Engineer: The target is 3-dehydroquinate dehydratase from Dialister: MSKTKIIVPLLGKNENEWEQELKELQDTSFDGLEWRADYSESPYSITAGKKAISFFKTQTDKPILVTLRTQKEGGQVVFEKEKYSSFFKHMLEQSVSSIDIEWALPLEITHSLLQQAKEKNCKVILSFHDMEHTPSTEKLVAIWKDMYVRGASVGKIACMARSKEDVHQMLYALLRTKKEIPHFPVVGISMGEIGKVTRLIGSLFDTPFTFVSGKNASAFGQLTVKEMEKYNSLFY

The starting nanobody is: QVQLVESGGGLVQVGGSLRLSCVVSGSDFDSGITGWYRQAPGKRREMVADIFASGITLYAGSVKGRFTISRDNAKKTSYLQMNNVKPEDTGVYYCRLFNFDDYWGQGTQVTVSS

Co-folded model of the target and the binder:
């Protein structure tokens, strides 16, 4: 089994906070960074975004994933069609490794950004978050298939788990999806403490990466880098 | 703003066929998931079929092989072809469009008689 790559989200508002987050990661082993641009003090700002990417590149040679998470999917910004499209257009000009685009957004947005990312040799994660419920296994598989057909590099689904049955639905959807489209990388997460196991066993489904917190766990069920390092040492 | 108008409901004999249509206006139909849901008296609304913008379809187990969902993006219309209908198919059929937001029609009655 190949190792699942460890991606650490940066949730800072500005350079001072990002610098502190990166300092806390100095003695840890991780494979890339996710910039949660929705936490920035100037989300949607093209100028601030270019400055942020420039800053991150001076601090690390790790791959950078740019994410602007909307409030509907658990983030900090209200979706605004023109601003969202413009922000990512300009982030693609900064030679970032990947971008996260929300699958549920209008097709004209997602199709256009997928095409622009392809032209820039930038990988696209199509993502979907259900902050309240876990859809049926059949629905989850259908969403991953749609992400594949749209040409995503990776299909990511994260859903709130309210029961063990919800976790089972997610795990079975992962199994089904790997059987039906084995070459398409998928990430499936059951959010919350009851779903923590889904963040650990991604290698069972050839999951390309997992998201862990730096020093302190800040999300329901999220592991720290050090906790994930200990888990990986048992199996890789 | 966004309107979903169902048509084609009515009375149909067991084993017969019926075709429902849903015309969408005021929204980006081409990018969404369109579907058909139904509600029998005293029961919860349930999924019957979904069709994604990509053409991927999903059916409830109770209708698989008998019902077919399709879409015509040029006409901004979704269709539910109901074949070999059974008494348990009786209910109000609602058109749904999920396109970042969730939109519903007012419903059309389907009644299966013996």
């Amino acid at each position: 089994m190949s190792k699942t790559k460890i991606i650490v989200p940066l949730l800072g508002k500005n350079e001072n906070e990002w610098e502190q987050e990166l300092k806390e990661l100095q003695d840890t082993s991780f494979d890339g960074l996710e910039w949660r641009a929705d936490y920035s003090e100037s989300p949607y700002s093209i100028t601030a975004g270019k400055k942020a990417i420039s800053f991150f590149k001076t601090q690390t040679d790790k791959p950078i994933l740019v994410t602007l998470r909307t409030q509907k999917e658990g983030g900090q910004v209200v979706f605004e069609k023109e601003k969202y499209s413009s922000f990512f257009k300009h982030m693609l000009e900064q030679s970032v490794s990947s971008i996260d685009i929300e699958w549920a957004l209008p097709l004209e947005i997602t199709h256009s950004l997928l095409q622009q990312a392809k032209e820039k040799n930038c990988k696209v994660i199509l993502s979907f978050h259900d902050m309240e419920h876990t859809p049926s296994t059949e629905k989850l598989v259908a969403i991953w298939k749609d992400m594949y057909v749209r040409g995503a590099s990776v299909g990511k689904i994260a859903c709130m788990a309210r029961s063990k049955e919800d976790v089972h639905q997610m795990l079975y959807a992962l199994l089904r999806t790997k059987k039906e489209i084995p070459h398409f990388p998928v990430v499936g997460i059951s959010m919350g403490e009851i779903g923590k196991v889904t963040r650990l066993i991604g290698s069972l489904f050839d999951t390309p990466f997992t998201f862990v917190s730096g020093k302190n766990a800040s999300a329901f069920g999220q592991l720290t880098v050090k906790e994930m390092e200990k888990y990986n040492s048992l199996f890789y | 703003q966004v309107q979903l108008v169902e048509s084609g409901g009515g009375l149909v004999q067991v084993g017969g066929s019926l075709r429902l249509s849903c015309v969408v206006s005021g929204s980006d139909f081409d990018s969404g998931i369109t579907g058909w849901y139904r509600q029998a008296p005293g029961k919860r609304r349930e999924m019957v079929a979904d069709i994604f913008a990509s053409g991927i379809t999903l059916y409830a187990g109770s209708v698989k092989g008998r019902f077919t969902i399709s879409r015509d993006n040029a006409k901004k219309t979704s269709y539910l072809q109901m074949n070999n209908v059974k008494p348990e198919d009786t209910g109000v059929y609602y058109c749904r469009l999920f396109n970042f937001d969730d939109y519903w029609g007012q419903g059309t009655q389907v009644t299966v008689s013996s």

Analyst: Every structure here, and every gain, loss or tie in binding, is computed rather than measured.

Engineer: The first round is D101Y, numbering sequentially along each chain. The binder's D101, in CDR3, forms a salt bridge with the target's K72. Should I worry about wrecking binding?

Analyst: No, predicted binding is about the same. The tyrosine only grazes K72, so the salt bridge seems dispensable. The starting design remains the parent, the best so far and the base for the next edit.

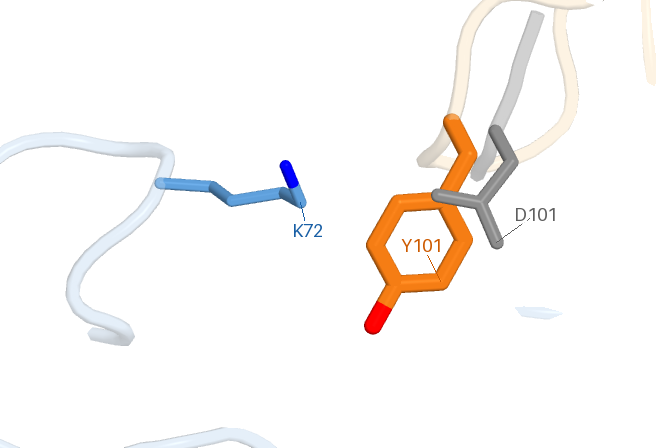
D101Y beside target K72, with the old side chain gray, the new one orange and target residues blue. Here and below, any dashes link polar atoms that lie close in one sampled model; the text goes by what most predictions agree on, which may be fewer bonds.

Engineer: In CDR2, F52 rests against target W103, K139, A142, I143 and D146, and the binder's I56 against target K145 and D146. Tighter or looser after F52L with I56R?

Analyst: Much looser, by prediction, so both are dropped. No reliable binding pose emerges. Leucine may underfill the ring's space, or arginine may sit badly near target K145, but this round can't separate them.

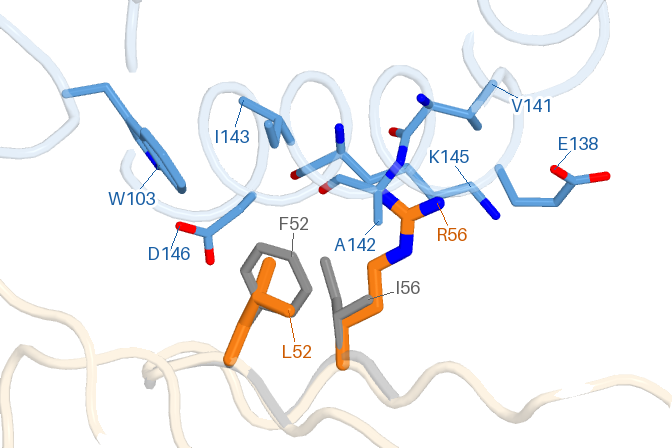
F52L and I56R laid onto the parent's pose, near target W103, A142, I143, K145 and D146.

Engineer: I56G alone removes the side chain lying against target K145 and D146. Will that variant bind worse?

Analyst: Yes, it is predicted to be far worse, and I56 stays. The variant has no convincing placement on the target. Glycine probably gives up packing against that helix and may also loosen CDR2.

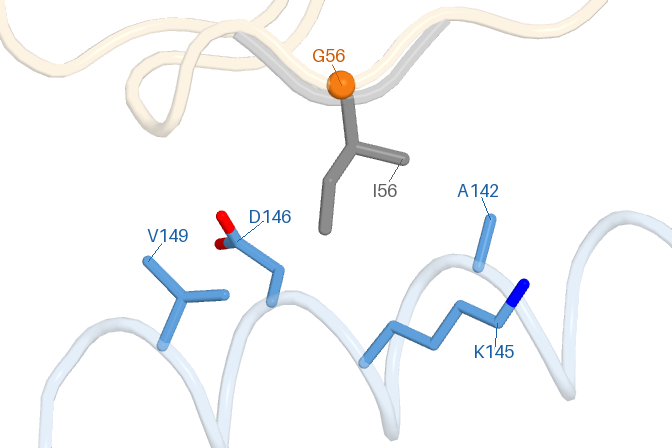
I56G laid onto the parent's pose, with target A142, K145, D146 and V149.

Engineer: L58A shortens a CDR2 leucine that touches target E138 and K139. I'm worried it might hurt. Should I be?

Analyst: No, it is expected to improve binding, and this becomes the parent. Alanine only brushes target E138, K139 and A142, while the binder's I56 gains contact with A142. Less bulk beside those charged residues may let CDR2 settle differently.

The gain comes despite apparent costs: binder S54 loses target V149, binder F100 loses its backbone hydrogen bond to target A104, and binder K64 approaches the target's similarly charged R176.

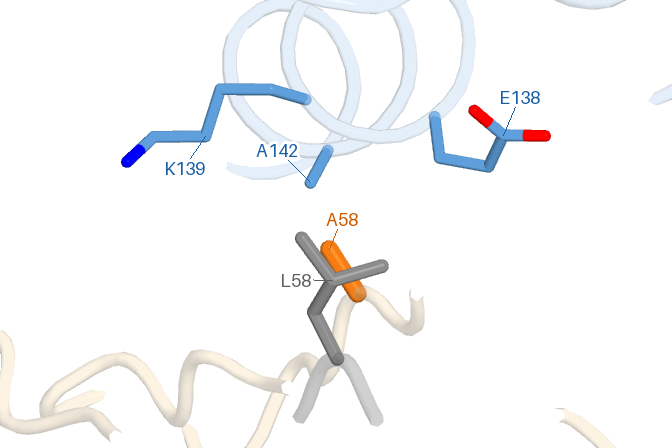
L58A with target E138, K139 and A142.

Engineer: F52I puts a branched side chain where the ring meets target W103, K139, A142, I143 and D146. Tighter or looser?

Analyst: Far looser in the prediction, so F52 stays. There is no trustworthy pose to inspect, but being hydrophobic seems insufficient here. A broad, flat ring probably fits between the target's tryptophan and helix in a way isoleucine cannot.

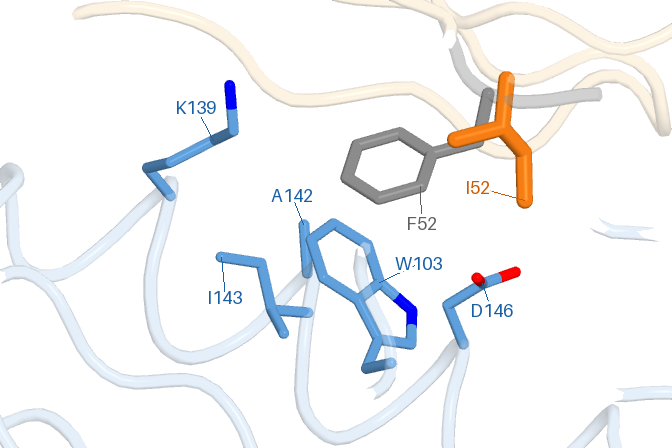
F52I laid onto the parent's pose, among target W103, K139, A142, I143 and D146.

Engineer: S54 in CDR2 hydrogen-bonds to target D146. Is the S54T variant going to bind worse?

Analyst: No, it is predicted to bind better, and S54T joins L58A in the parent. Threonine keeps the hydrogen bond and restores contact with target V149. Its extra methyl group likely supplies nonpolar packing while the hydroxyl still serves the aspartate.

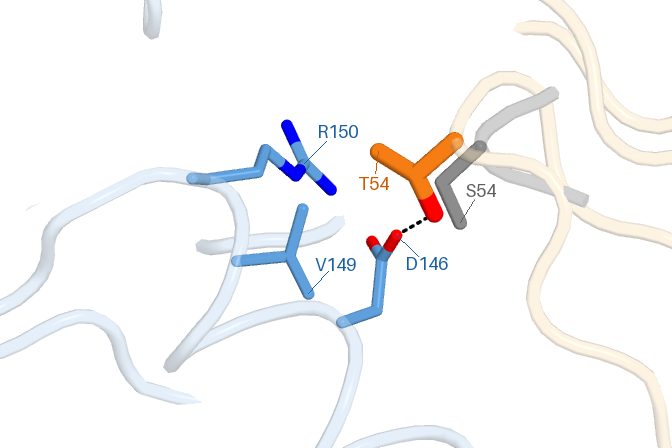
S54T with target D146, V149 and R150.

Engineer: Next come D50L and F52K together. D50 in CDR2 forms a salt bridge with target K139, and F52 sits between target W103 and the helix. Should I fear for binding?

Analyst: Yes, it is predicted to worsen sharply, and neither edit is kept. No dependable pose appears. Removing a negative charge and adding a positive one near K139 could be repulsive, and the ring is lost too, so neither edit can be singled out.

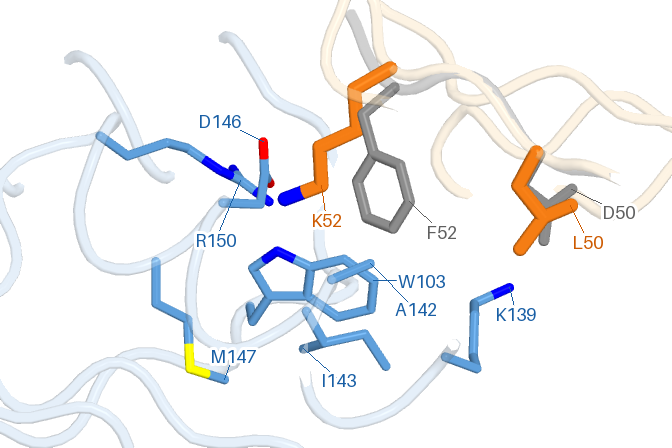
D50L and F52K laid onto the parent's pose, near target W103, K139, I143 and D146.

Engineer: F52E replaces that same ring, and T54W replaces the threonine touching target D146 and V149. Tighter or looser with both?

Analyst: Much looser, as modelled, so the parent stands. The pose is too uncertain to read contacts from. Glutamate may put a charge in a largely nonpolar site near D146, and tryptophan loses the hydroxyl and may crowd the helix. Either could be responsible.

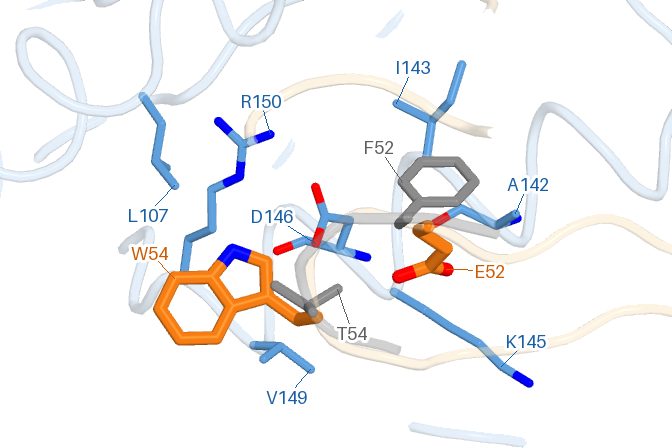
F52E and T54W with target residues including A142, I143, D146, V149 and R150.

Engineer: In CDR3, F98 touches target A104. Binder F100 lies against target F79, L105 and P106, with a backbone hydrogen bond to K72. Will F98Y plus F100Y bind worse?

Analyst: No, predicted binding is far better, and both enter the parent. Y98 still touches target A104 and adds a hydrogen bond to its backbone. Y100 keeps the earlier contacts and also leans on target K72, while binder T54 picks up target R150.

Tyrosine plausibly suits this loop region because it preserves ring packing while offering a hydroxyl to exposed polar groups. How the gain divides between the edits is unknown.

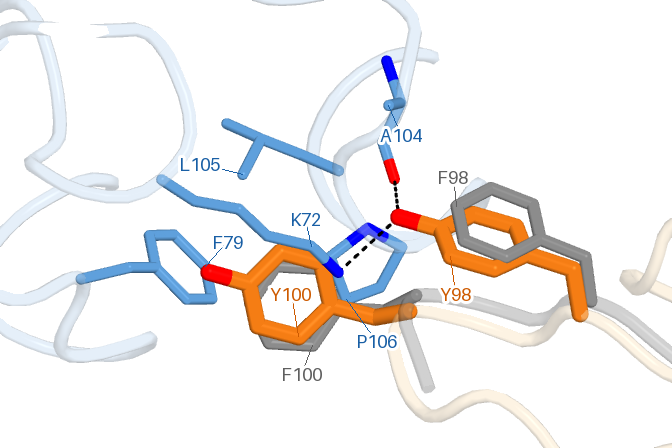
F98Y and F100Y with target K72, F79, A104, L105 and P106.

Engineer: Now A58G with Y100D. A58 only skims target E138, K139 and A142, whereas binder Y100 covers target K72, F79, L105 and P106. Is there reason to worry?

Analyst: Yes, computed binding falls steeply, and the pair is discarded. No clear pose is found. Aspartate probably cannot replace a ring on that mostly nonpolar patch, though added flexibility from glycine may contribute.

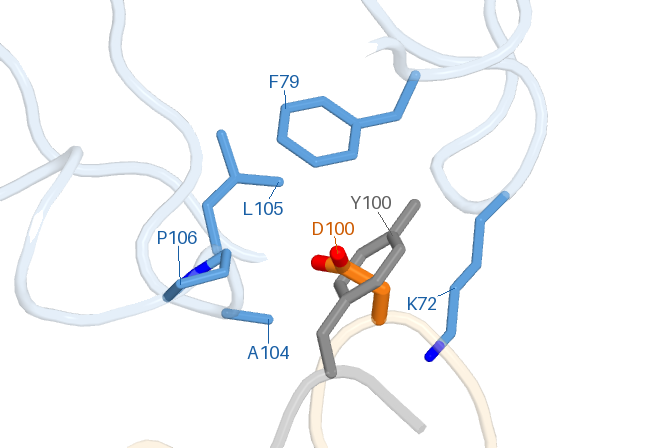
Y100D with target K72, F79, A104, L105 and P106.

Engineer: F52A leaves just a methyl group where the ring contacts target W103, K139, A142, I143 and D146. Tighter or looser?

Analyst: Far looser, the prediction says, so F52 is retained. The binder again lacks a credible pose. Together with F52I, this suggests that losing the ring is enough to undermine the interface.

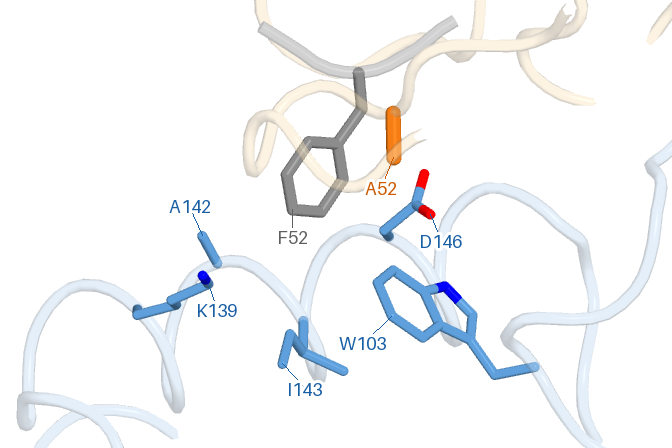
F52A with target W103, K139, A142, I143 and D146.

Engineer: Y59 in CDR2 hardly reaches target E138. Does the Y59V variant bind worse?

Analyst: No, about equally by prediction, and the parent keeps Y59. Valine is just as marginal against E138, although binder A58 now rests on target K139. Position 59 probably contributes little directly.

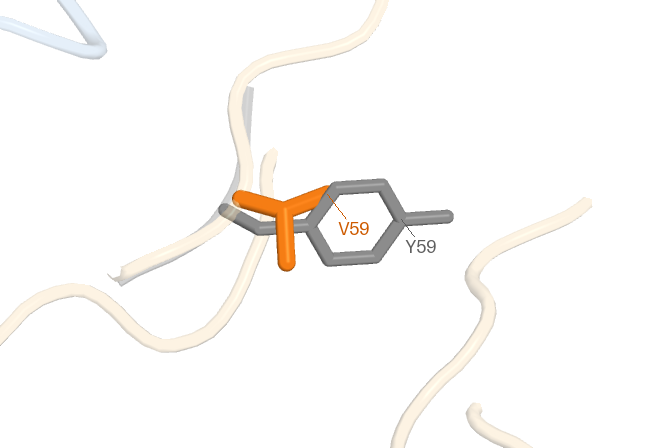
Y59V, with no target residue close enough to be drawn.

Engineer: S31G removes a CDR1 side chain that contacts target L107. Should that concern me?

Analyst: No, it seems to leave predicted binding alone, and it isn't carried forward. Glycine scarcely meets L107. Elsewhere, binder I56 and A58 gain contact with target V149 and K139 respectively, and binder K64 forms a salt bridge with target E138. These may offset the loss, or the serine contact may simply matter little.

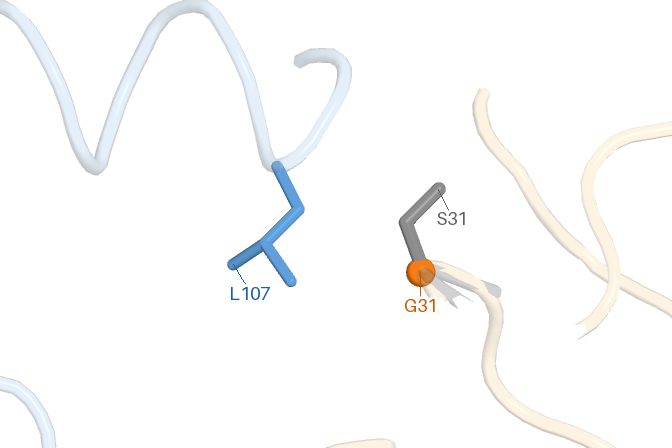
S31G beside target L107.

Engineer: D50E lengthens the acidic side chain that pairs with target K139. Tighter or looser?

Analyst: Looser, as computed, so D50 stays. The salt bridge survives, but binder F52 loses target K139, and binder T54 loses target V149 and R150. The extra length may nudge CDR2 off the helix. A new hydrogen bond from binder Y100 to target T70 and a salt bridge from binder D101 to target K72 apparently don't compensate.

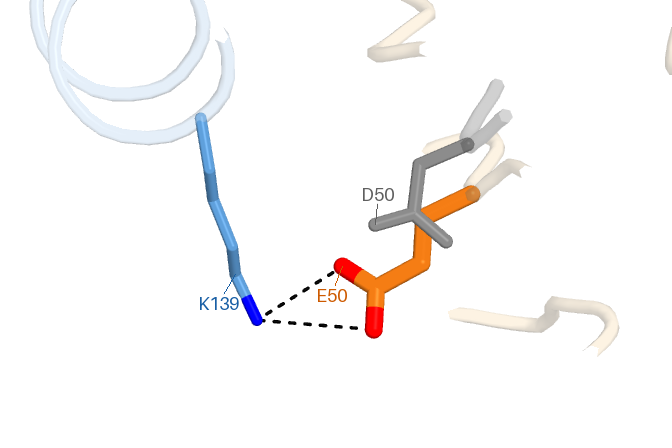
D50E beside target K139.

Engineer: Y100L replaces the ring lying against target K72, F79, L105 and P106. Is that variant going to bind worse?

Analyst: Yes, it is expected to, and Y100 is kept. Leucine retains the backbone hydrogen bond to K72 and contact with F79 and P106, but loses packing against K72 and L105. Binder T54 also loses target V149 and R150, and contacts around target L107 rearrange. Leucine likely covers this patch less fully than a ring.

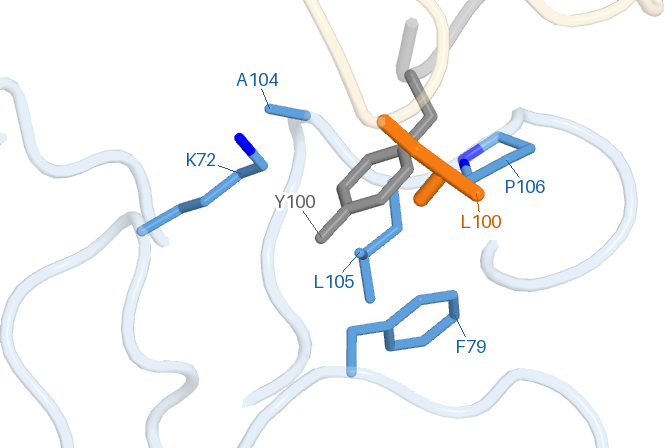
Y100L with target K72, F79, A104, L105 and P106.

Engineer: Which design comes out best overall?

Analyst: The one carrying S54T, L58A, F98Y and F100Y. It is predicted to bind far better than the start, with a confidently modelled interface: QVQLVESGGGLVQVGGSLRLSCVVSGSDFDSGITGWYRQAPGKRREMVADIFATGITAYAGSVKGRFTISRDNAKKTSYLQMNNVKPEDTGVYYCRLYNYDDYWGQGTQVTVSS

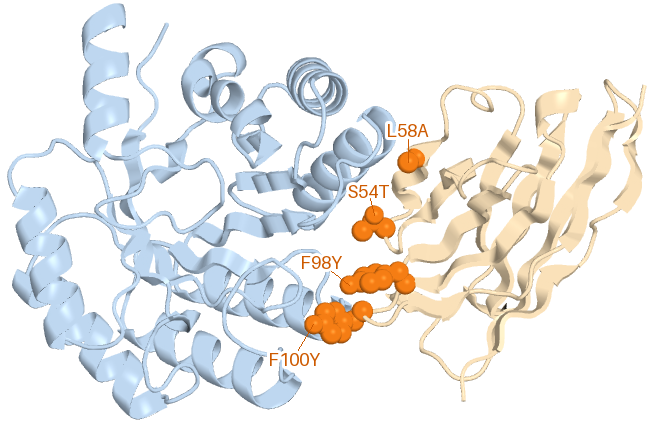
The final complex, with the target pale blue, the binder pale orange and side chains that differ from the start as orange spheres.

Engineer: So what does this target want from a binder?

Analyst: The predictions favor a close CDR2 fit along the target helix from K139 to R150. On the binder, that means phenylalanine at 52, also reaching target W103, and isoleucine's bulk at 56. They favor a short aspartate at 50 for target K139, threonine at 54 for target D146 and V149, and alanine over leucine at 58. In CDR3, they favor tyrosines at 98 and 100, introduced as a pair, against the target loops bearing K72, F79 and A104 to P106.

Binder positions 31, 59 and 101 each tolerate the one edit tried. The predictions argue against replacing the rings at 52 or 100 with nonaromatic side chains, stripping 56 to glycine, or lengthening the acid at 50, even when its salt bridge survives.